# Designing a minibinder for a HAD domain-containing protein

The surface covered by the binder included the target's N-terminal helix, an exposed strand with a phenylalanine and flanking arginines, and several nearby loops and short helical stretches. The target was a HAD domain-containing protein from Burkholderiaceae, and the binder had 92 residues.

Target sequence: MSRIESLAGEVSGQYAALEPAGRRVSALAHPVAPTKRVTRPGGAPDGPEGRLPVLFLDYDNVLHPCDAFRTRYGIRPTDPRAGLFQFARVLEELLSPYPQLRIVLSTSWVEILGFTRARDRLPLPSLRDRVIGATYHSKHPAAHLWMQLSRGAQVRRCVARHGLQNWVAIDDRDDGFDGVEKHLVKCQPGIGLGDGAVQCRMTDRLADLCPACR

Starting binder sequence: MAEFVVKLQLSKDKNRLRLIVESAGDDPLLDMNVSIQSIKRNKDVFIEILKEVLKYIEEEERKERDRLSEEGKRIYEETKELIKKLIEILKK

All structures and binding outcomes here were computational estimates, and none was measured. Each variant was compared with the parent, the best design up to that point.

1. N42F with E78Y was computed to be favorable. In the binder's first helix, Asn42 had touched only target Thr78, whereas Phe42 also reached Asp79 and Pro80. In its second helix, Tyr78 kept a backbone hydrogen bond to target Tyr15 and added packing against Gln14, Tyr15 and Leu18. Both rings plausibly buried more surface, though the pose also shifted. This variant became the parent.

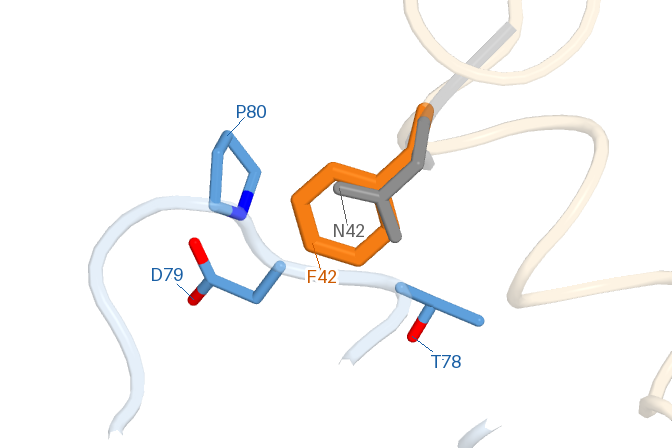
N42F beside target Thr78, Asp79 and Pro80, with the old side chain gray, the new one orange and target residues blue. Only one of the repeated predictions is pictured each time, with dashes for its possible hydrogen bonds; the discussion ignores those that don't recur across predictions.

2. S38L with R74L was predicted to be severely damaging, and the parent stayed. Binder Ser38, in the first helix, had hydrogen-bonded to target Asp67, while Arg74 in the second had no stable contact. Leucine cannot replace a hydroxyl's hydrogen bond, a likely cause, but the variant could not be placed reliably on the target.

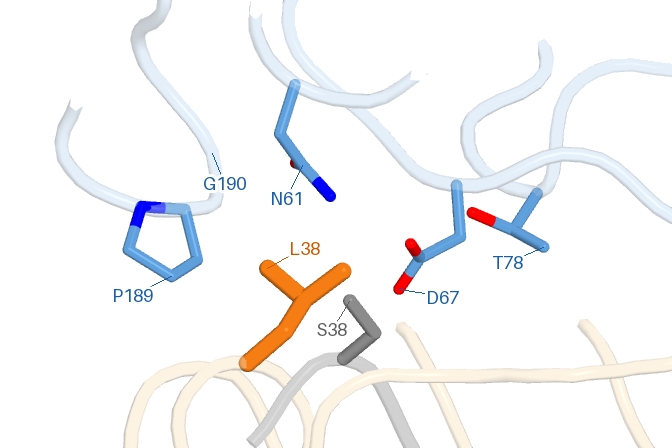
S38L with target Asn61, Asp67, Thr78, Pro189 and Gly190.

3. D31S with K92L was predicted to be tolerated, with no clear gain, and was not kept. Position 31, in the binder's third strand, still paired with target Arg70 through the backbone, a bond that needs no particular side chain. At the C-terminus, Leu92 still touched target Arg3 without lysine's like charge, but that relief brought no evident benefit.

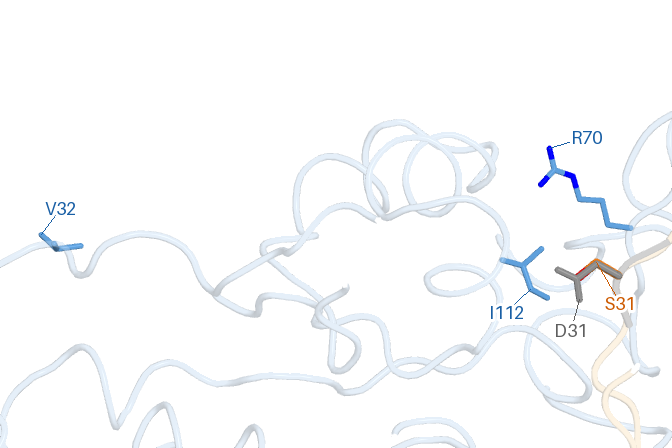
D31S near target Val32, Arg70 and Ile112.

4. K12R with I36M was superior by the score and became the parent. Binder loop residue Lys12 had only grazed target Gln148; Arg12 made a backbone hydrogen bond to it, as did nearby Leu10. Met36, in the first helix, lay against target Met1 as isoleucine had. A better-seated loop may have outweighed the loss of binder Arg16's salt bridge to target Asp67, though neither mutation was tested alone.

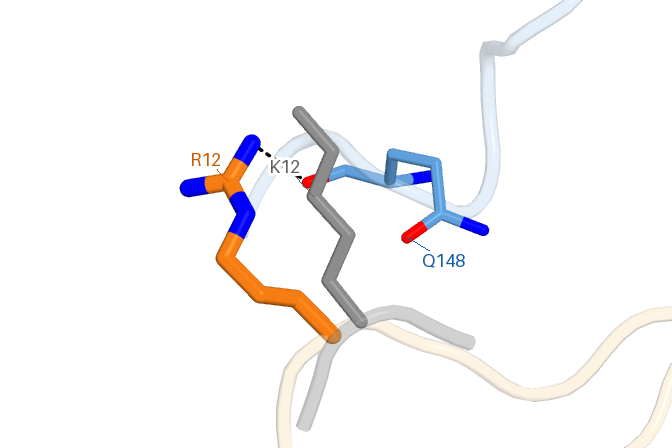
K12R beside target Gln148.

5. The model found L30D, D31S and F46H together far less likely to bind. Binder Leu30 in the third strand and Phe46 in the first helix had both packed against target Phe69, and Asp31 had paired with Arg70. No dependable pose emerged. Since D31S had been tolerated earlier, putting polar groups around the Phe69 ring was the likelier cause. The parent was retained.

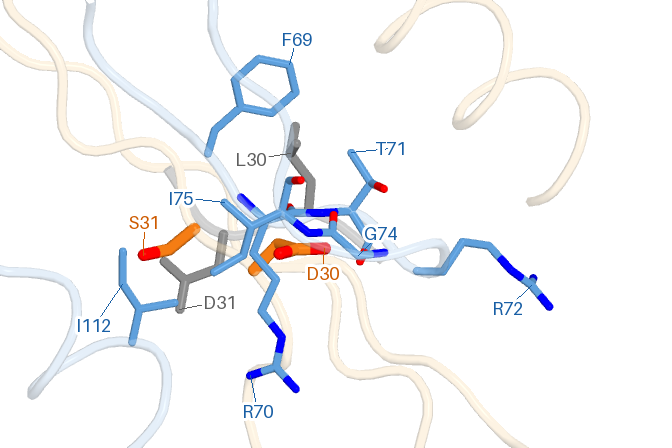
D31S and L30D overlaid on the parent's pose, with target Phe69, Arg70, Thr71, Arg72, Gly74, Ile75 and Ile112.

6. F42L with I75L was expected to hurt greatly and was dropped. Binder Phe42 had covered target Thr78 and Asp79, while Ile75 in the second helix only brushed Tyr15 and Leu18. Leucine may have been a poor substitute for the flat ring, but without a reliable pose, the contacts could not explain so large a loss.

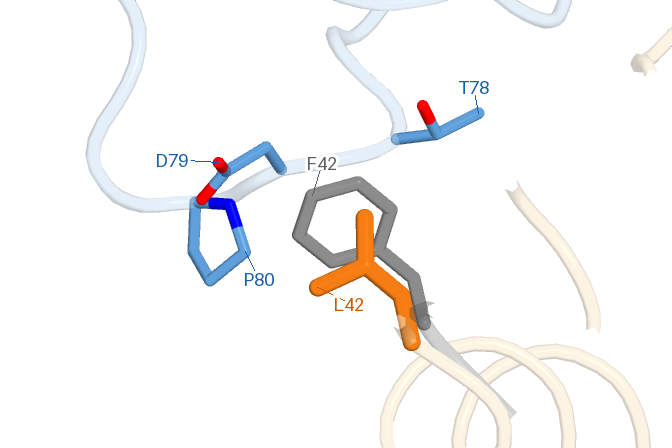
F42L with target Thr78, Asp79 and Pro80.

7. L10I with R41K left the score essentially level, so the parent stood. In the binder's first strand, Ile10 lost leucine's contact with target Met1 but kept Ile4, Glu5 and the backbone bond to Gln148. Arg41 in the first helix had scarcely reached target Gly190, so lysine had little to lose.

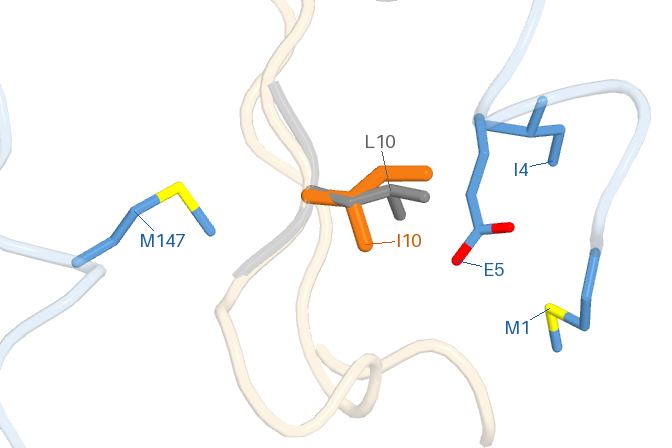
L10I among target Met1, Ile4, Glu5 and Met147.

8. L8M, D27E and I75Q were together predicted to be advantageous, and all were carried forward. Met8, in the binder's first strand, covered target Leu7, Ala8 and Val11 as leucine had. In a binder loop, Asp27 had formed a salt bridge with target Arg70; the longer Glu27 bridged both Arg70 and Arg117. Gln75 gave up isoleucine's marginal contacts. The extra salt bridge was a plausible, though not isolated, source of the gain.

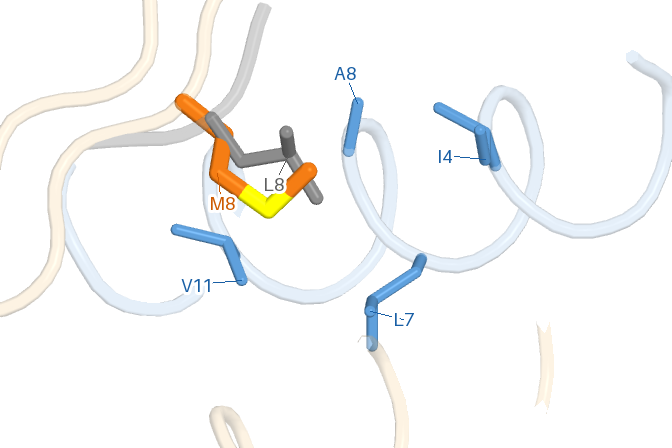
L8M against target Ile4, Leu7, Ala8 and Val11.

9. Y56F with K92S was computed to be about neutral and was not adopted. In the binder's first helix, Phe56 rested on target Arg72 as tyrosine had, suggesting that the hydroxyl was dispensable. Ser92 shed the like charge near target Arg3 along with most of that contact.

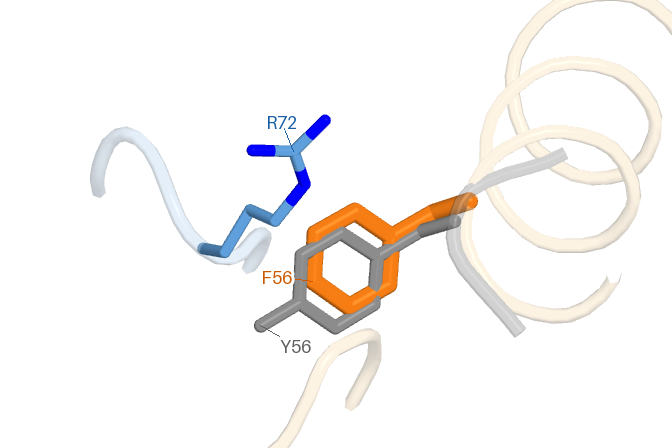
Y56F beside target Arg72.

10. S23A with N33I was far inferior by the score, leaving the parent in place. Binder loop position 23 had no lasting target contact in either form. In the third strand, Asn33 had sat against target Ser108, whereas Ile33 met Ile112 and Met147, and binder Val45 lost target Phe69. The branched side chain may have disturbed the fit, although the contacts did not clearly explain the drop.

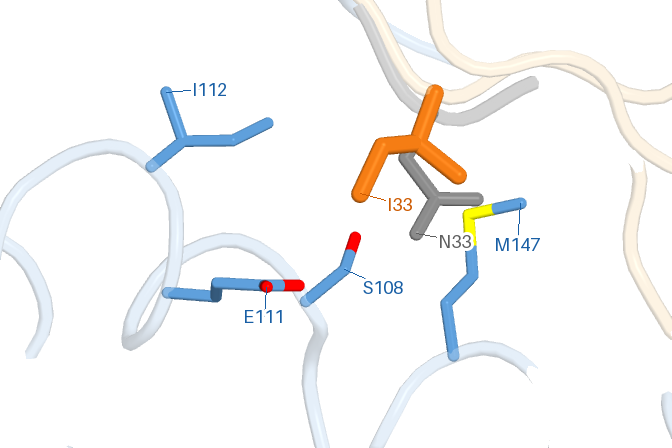
N33I with target Ser108, Glu111, Ile112 and Met147.

11. R16I with P28D was computed to be unfavorable and was set aside. In the binder's second strand, Ile16 removed a like charge near target Arg173 and added contact with Met147. In the loop, Asp28 replaced proline's packing on target Arg70 with a salt bridge. However, binder Glu27 lost target Arg117, and binder Leu17 lost target Ile4. Losing proline's rigidity may have cost more than the new charge pairing gave.

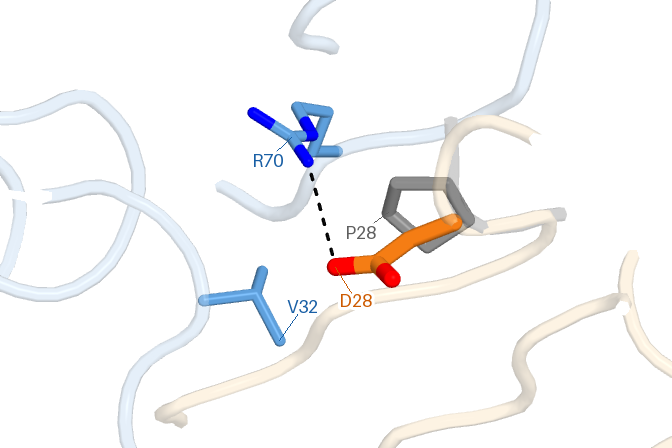
P28D near target Val32 and Arg70.

12. S11D with R16K was much less likely to bind, by the model, and the parent remained. Binder loop residue Ser11 had lightly touched target Met147 and Gln148, and Arg16 had packed against target Arg173. No trustworthy pose was found. Either a new acid in the loop or the loss of arginine's flat guanidinium group could have been responsible.

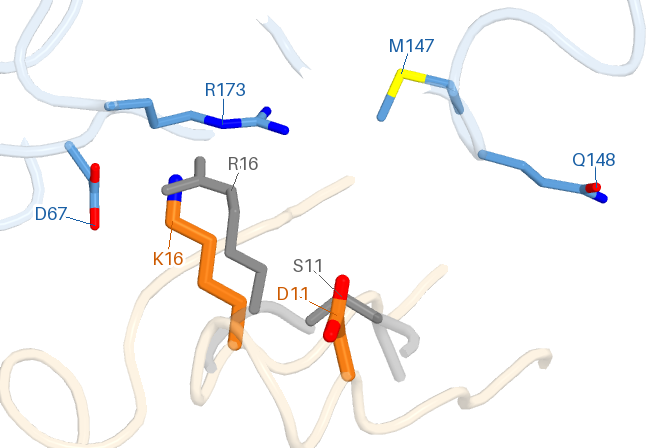
R16K and S11D with target Asp67, Met147, Gln148 and Arg173.

13. F42E with E88N was predicted to be highly damaging and was discarded. Binder Glu42 lost the ring's packing on target Thr78 and Asp79 and put a negative charge beside Asp79. Position 88, in the second helix, only skimmed target Arg3 before and after, making position 42 the likelier cause.

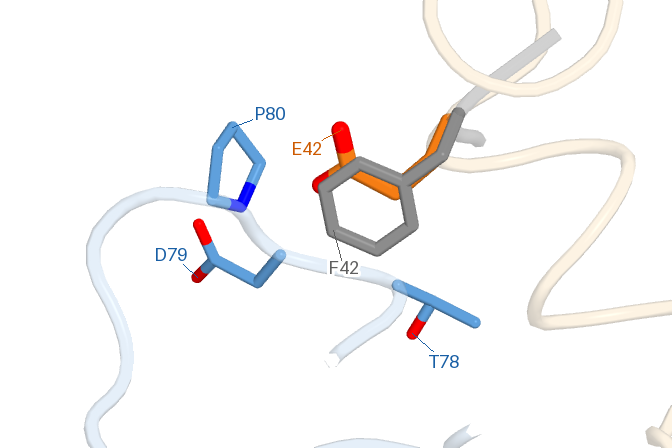
F42E with target Thr78, Asp79 and Pro80.

14. S11E with D31Q was expected to hurt substantially, so the parent was kept. Binder Glu11 made no consistent contact, and its neighbors Leu10 and Arg12 lost their backbone bonds to target Gln148. Gln31 stayed paired with target Arg70 but lost packing against it and Ile112. Both variants with an acid at position 11 had fared badly, suggesting that it unsettled the loop, though each carried another mutation.

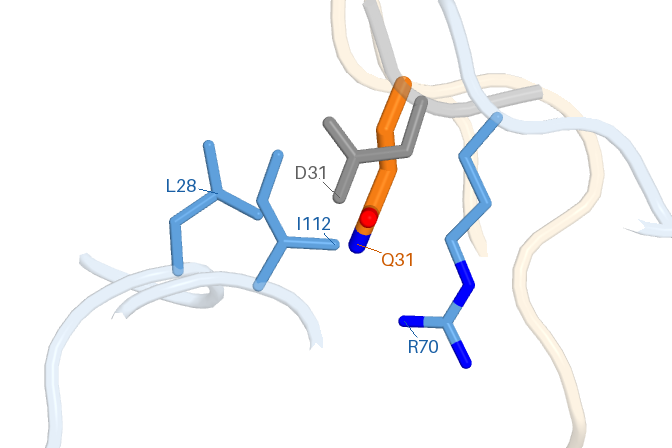
D31Q near target Leu28, Arg70 and Ile112.

15. S11A with K40R was predicted to be tolerated but no better, and was not retained. Binder Ala11 kept serine's light touch on target Met147 and Gln148, consistent with a small, neutral residue suiting this spot. In the first helix, Arg40 reached target Met1, which lysine had not, while binder Met36 lost target Ile4.

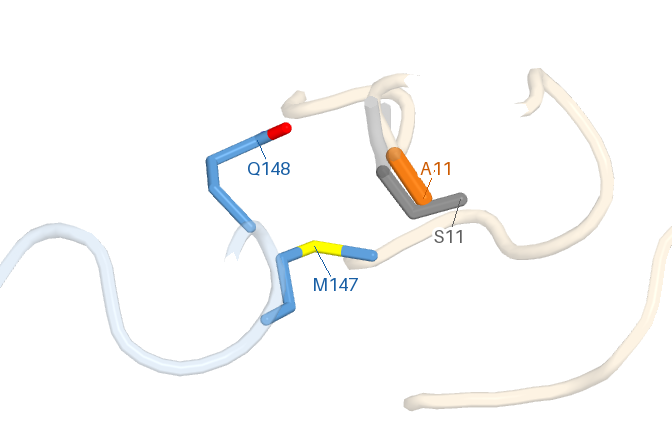
S11A beside target Met147 and Gln148.

The best design was variant 8, which carried L8M, K12R, D27E, I36M, N42F, I75Q and E78Y. It was far superior to the start by the score, and its interface was predicted with confidence.

Final binder sequence: MAEFVVKMQLSRDKNRLRLIVESAGDEPLLDMNVSMQSIKRFKDVFIEILKEVLKYIEEEERKERDRLSEEGKRQYEYTKELIKKLIEILKK

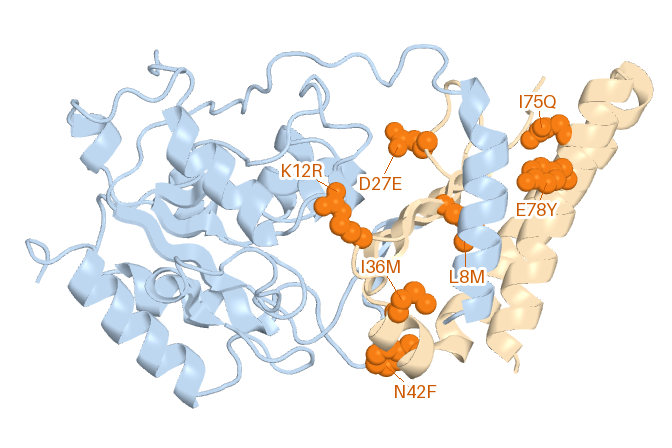
The final complex, with the target pale blue, the binder pale orange and side chains that differ from the start shown as orange spheres.

The predictions favored a binder whose third strand paired with target Arg70 and Arg72 through backbone bonds at positions 29 and 31. Hydrophobic side chains at binder positions 30, 32, 45, 46 and 49 enclosed target Phe69, and others at 8, 17, 36, 82, 86 and 89 covered the target's N-terminal helix. Aromatic rings suited binder position 42 over target Thr78 and Asp79, position 56 against Arg72, and position 78 beside Gln14.

Among polar contacts, the predictions favored binder Ser35 and Ser38 at target Asp67, Glu27 reaching target Arg70 and Arg117, and backbone bonds from positions 10 and 12 to target Gln148, with a small, neutral residue between them.

Mutations to avoid, as inferred from variants with several changes, were acids at binder positions 11 and 42, polar replacements around target Phe69, leucine at 38 or 42, isoleucine at 33, and replacement of Arg16 or Pro28. Removing like charges near target Arg3 or Arg173 brought no predicted gain in the combinations tried.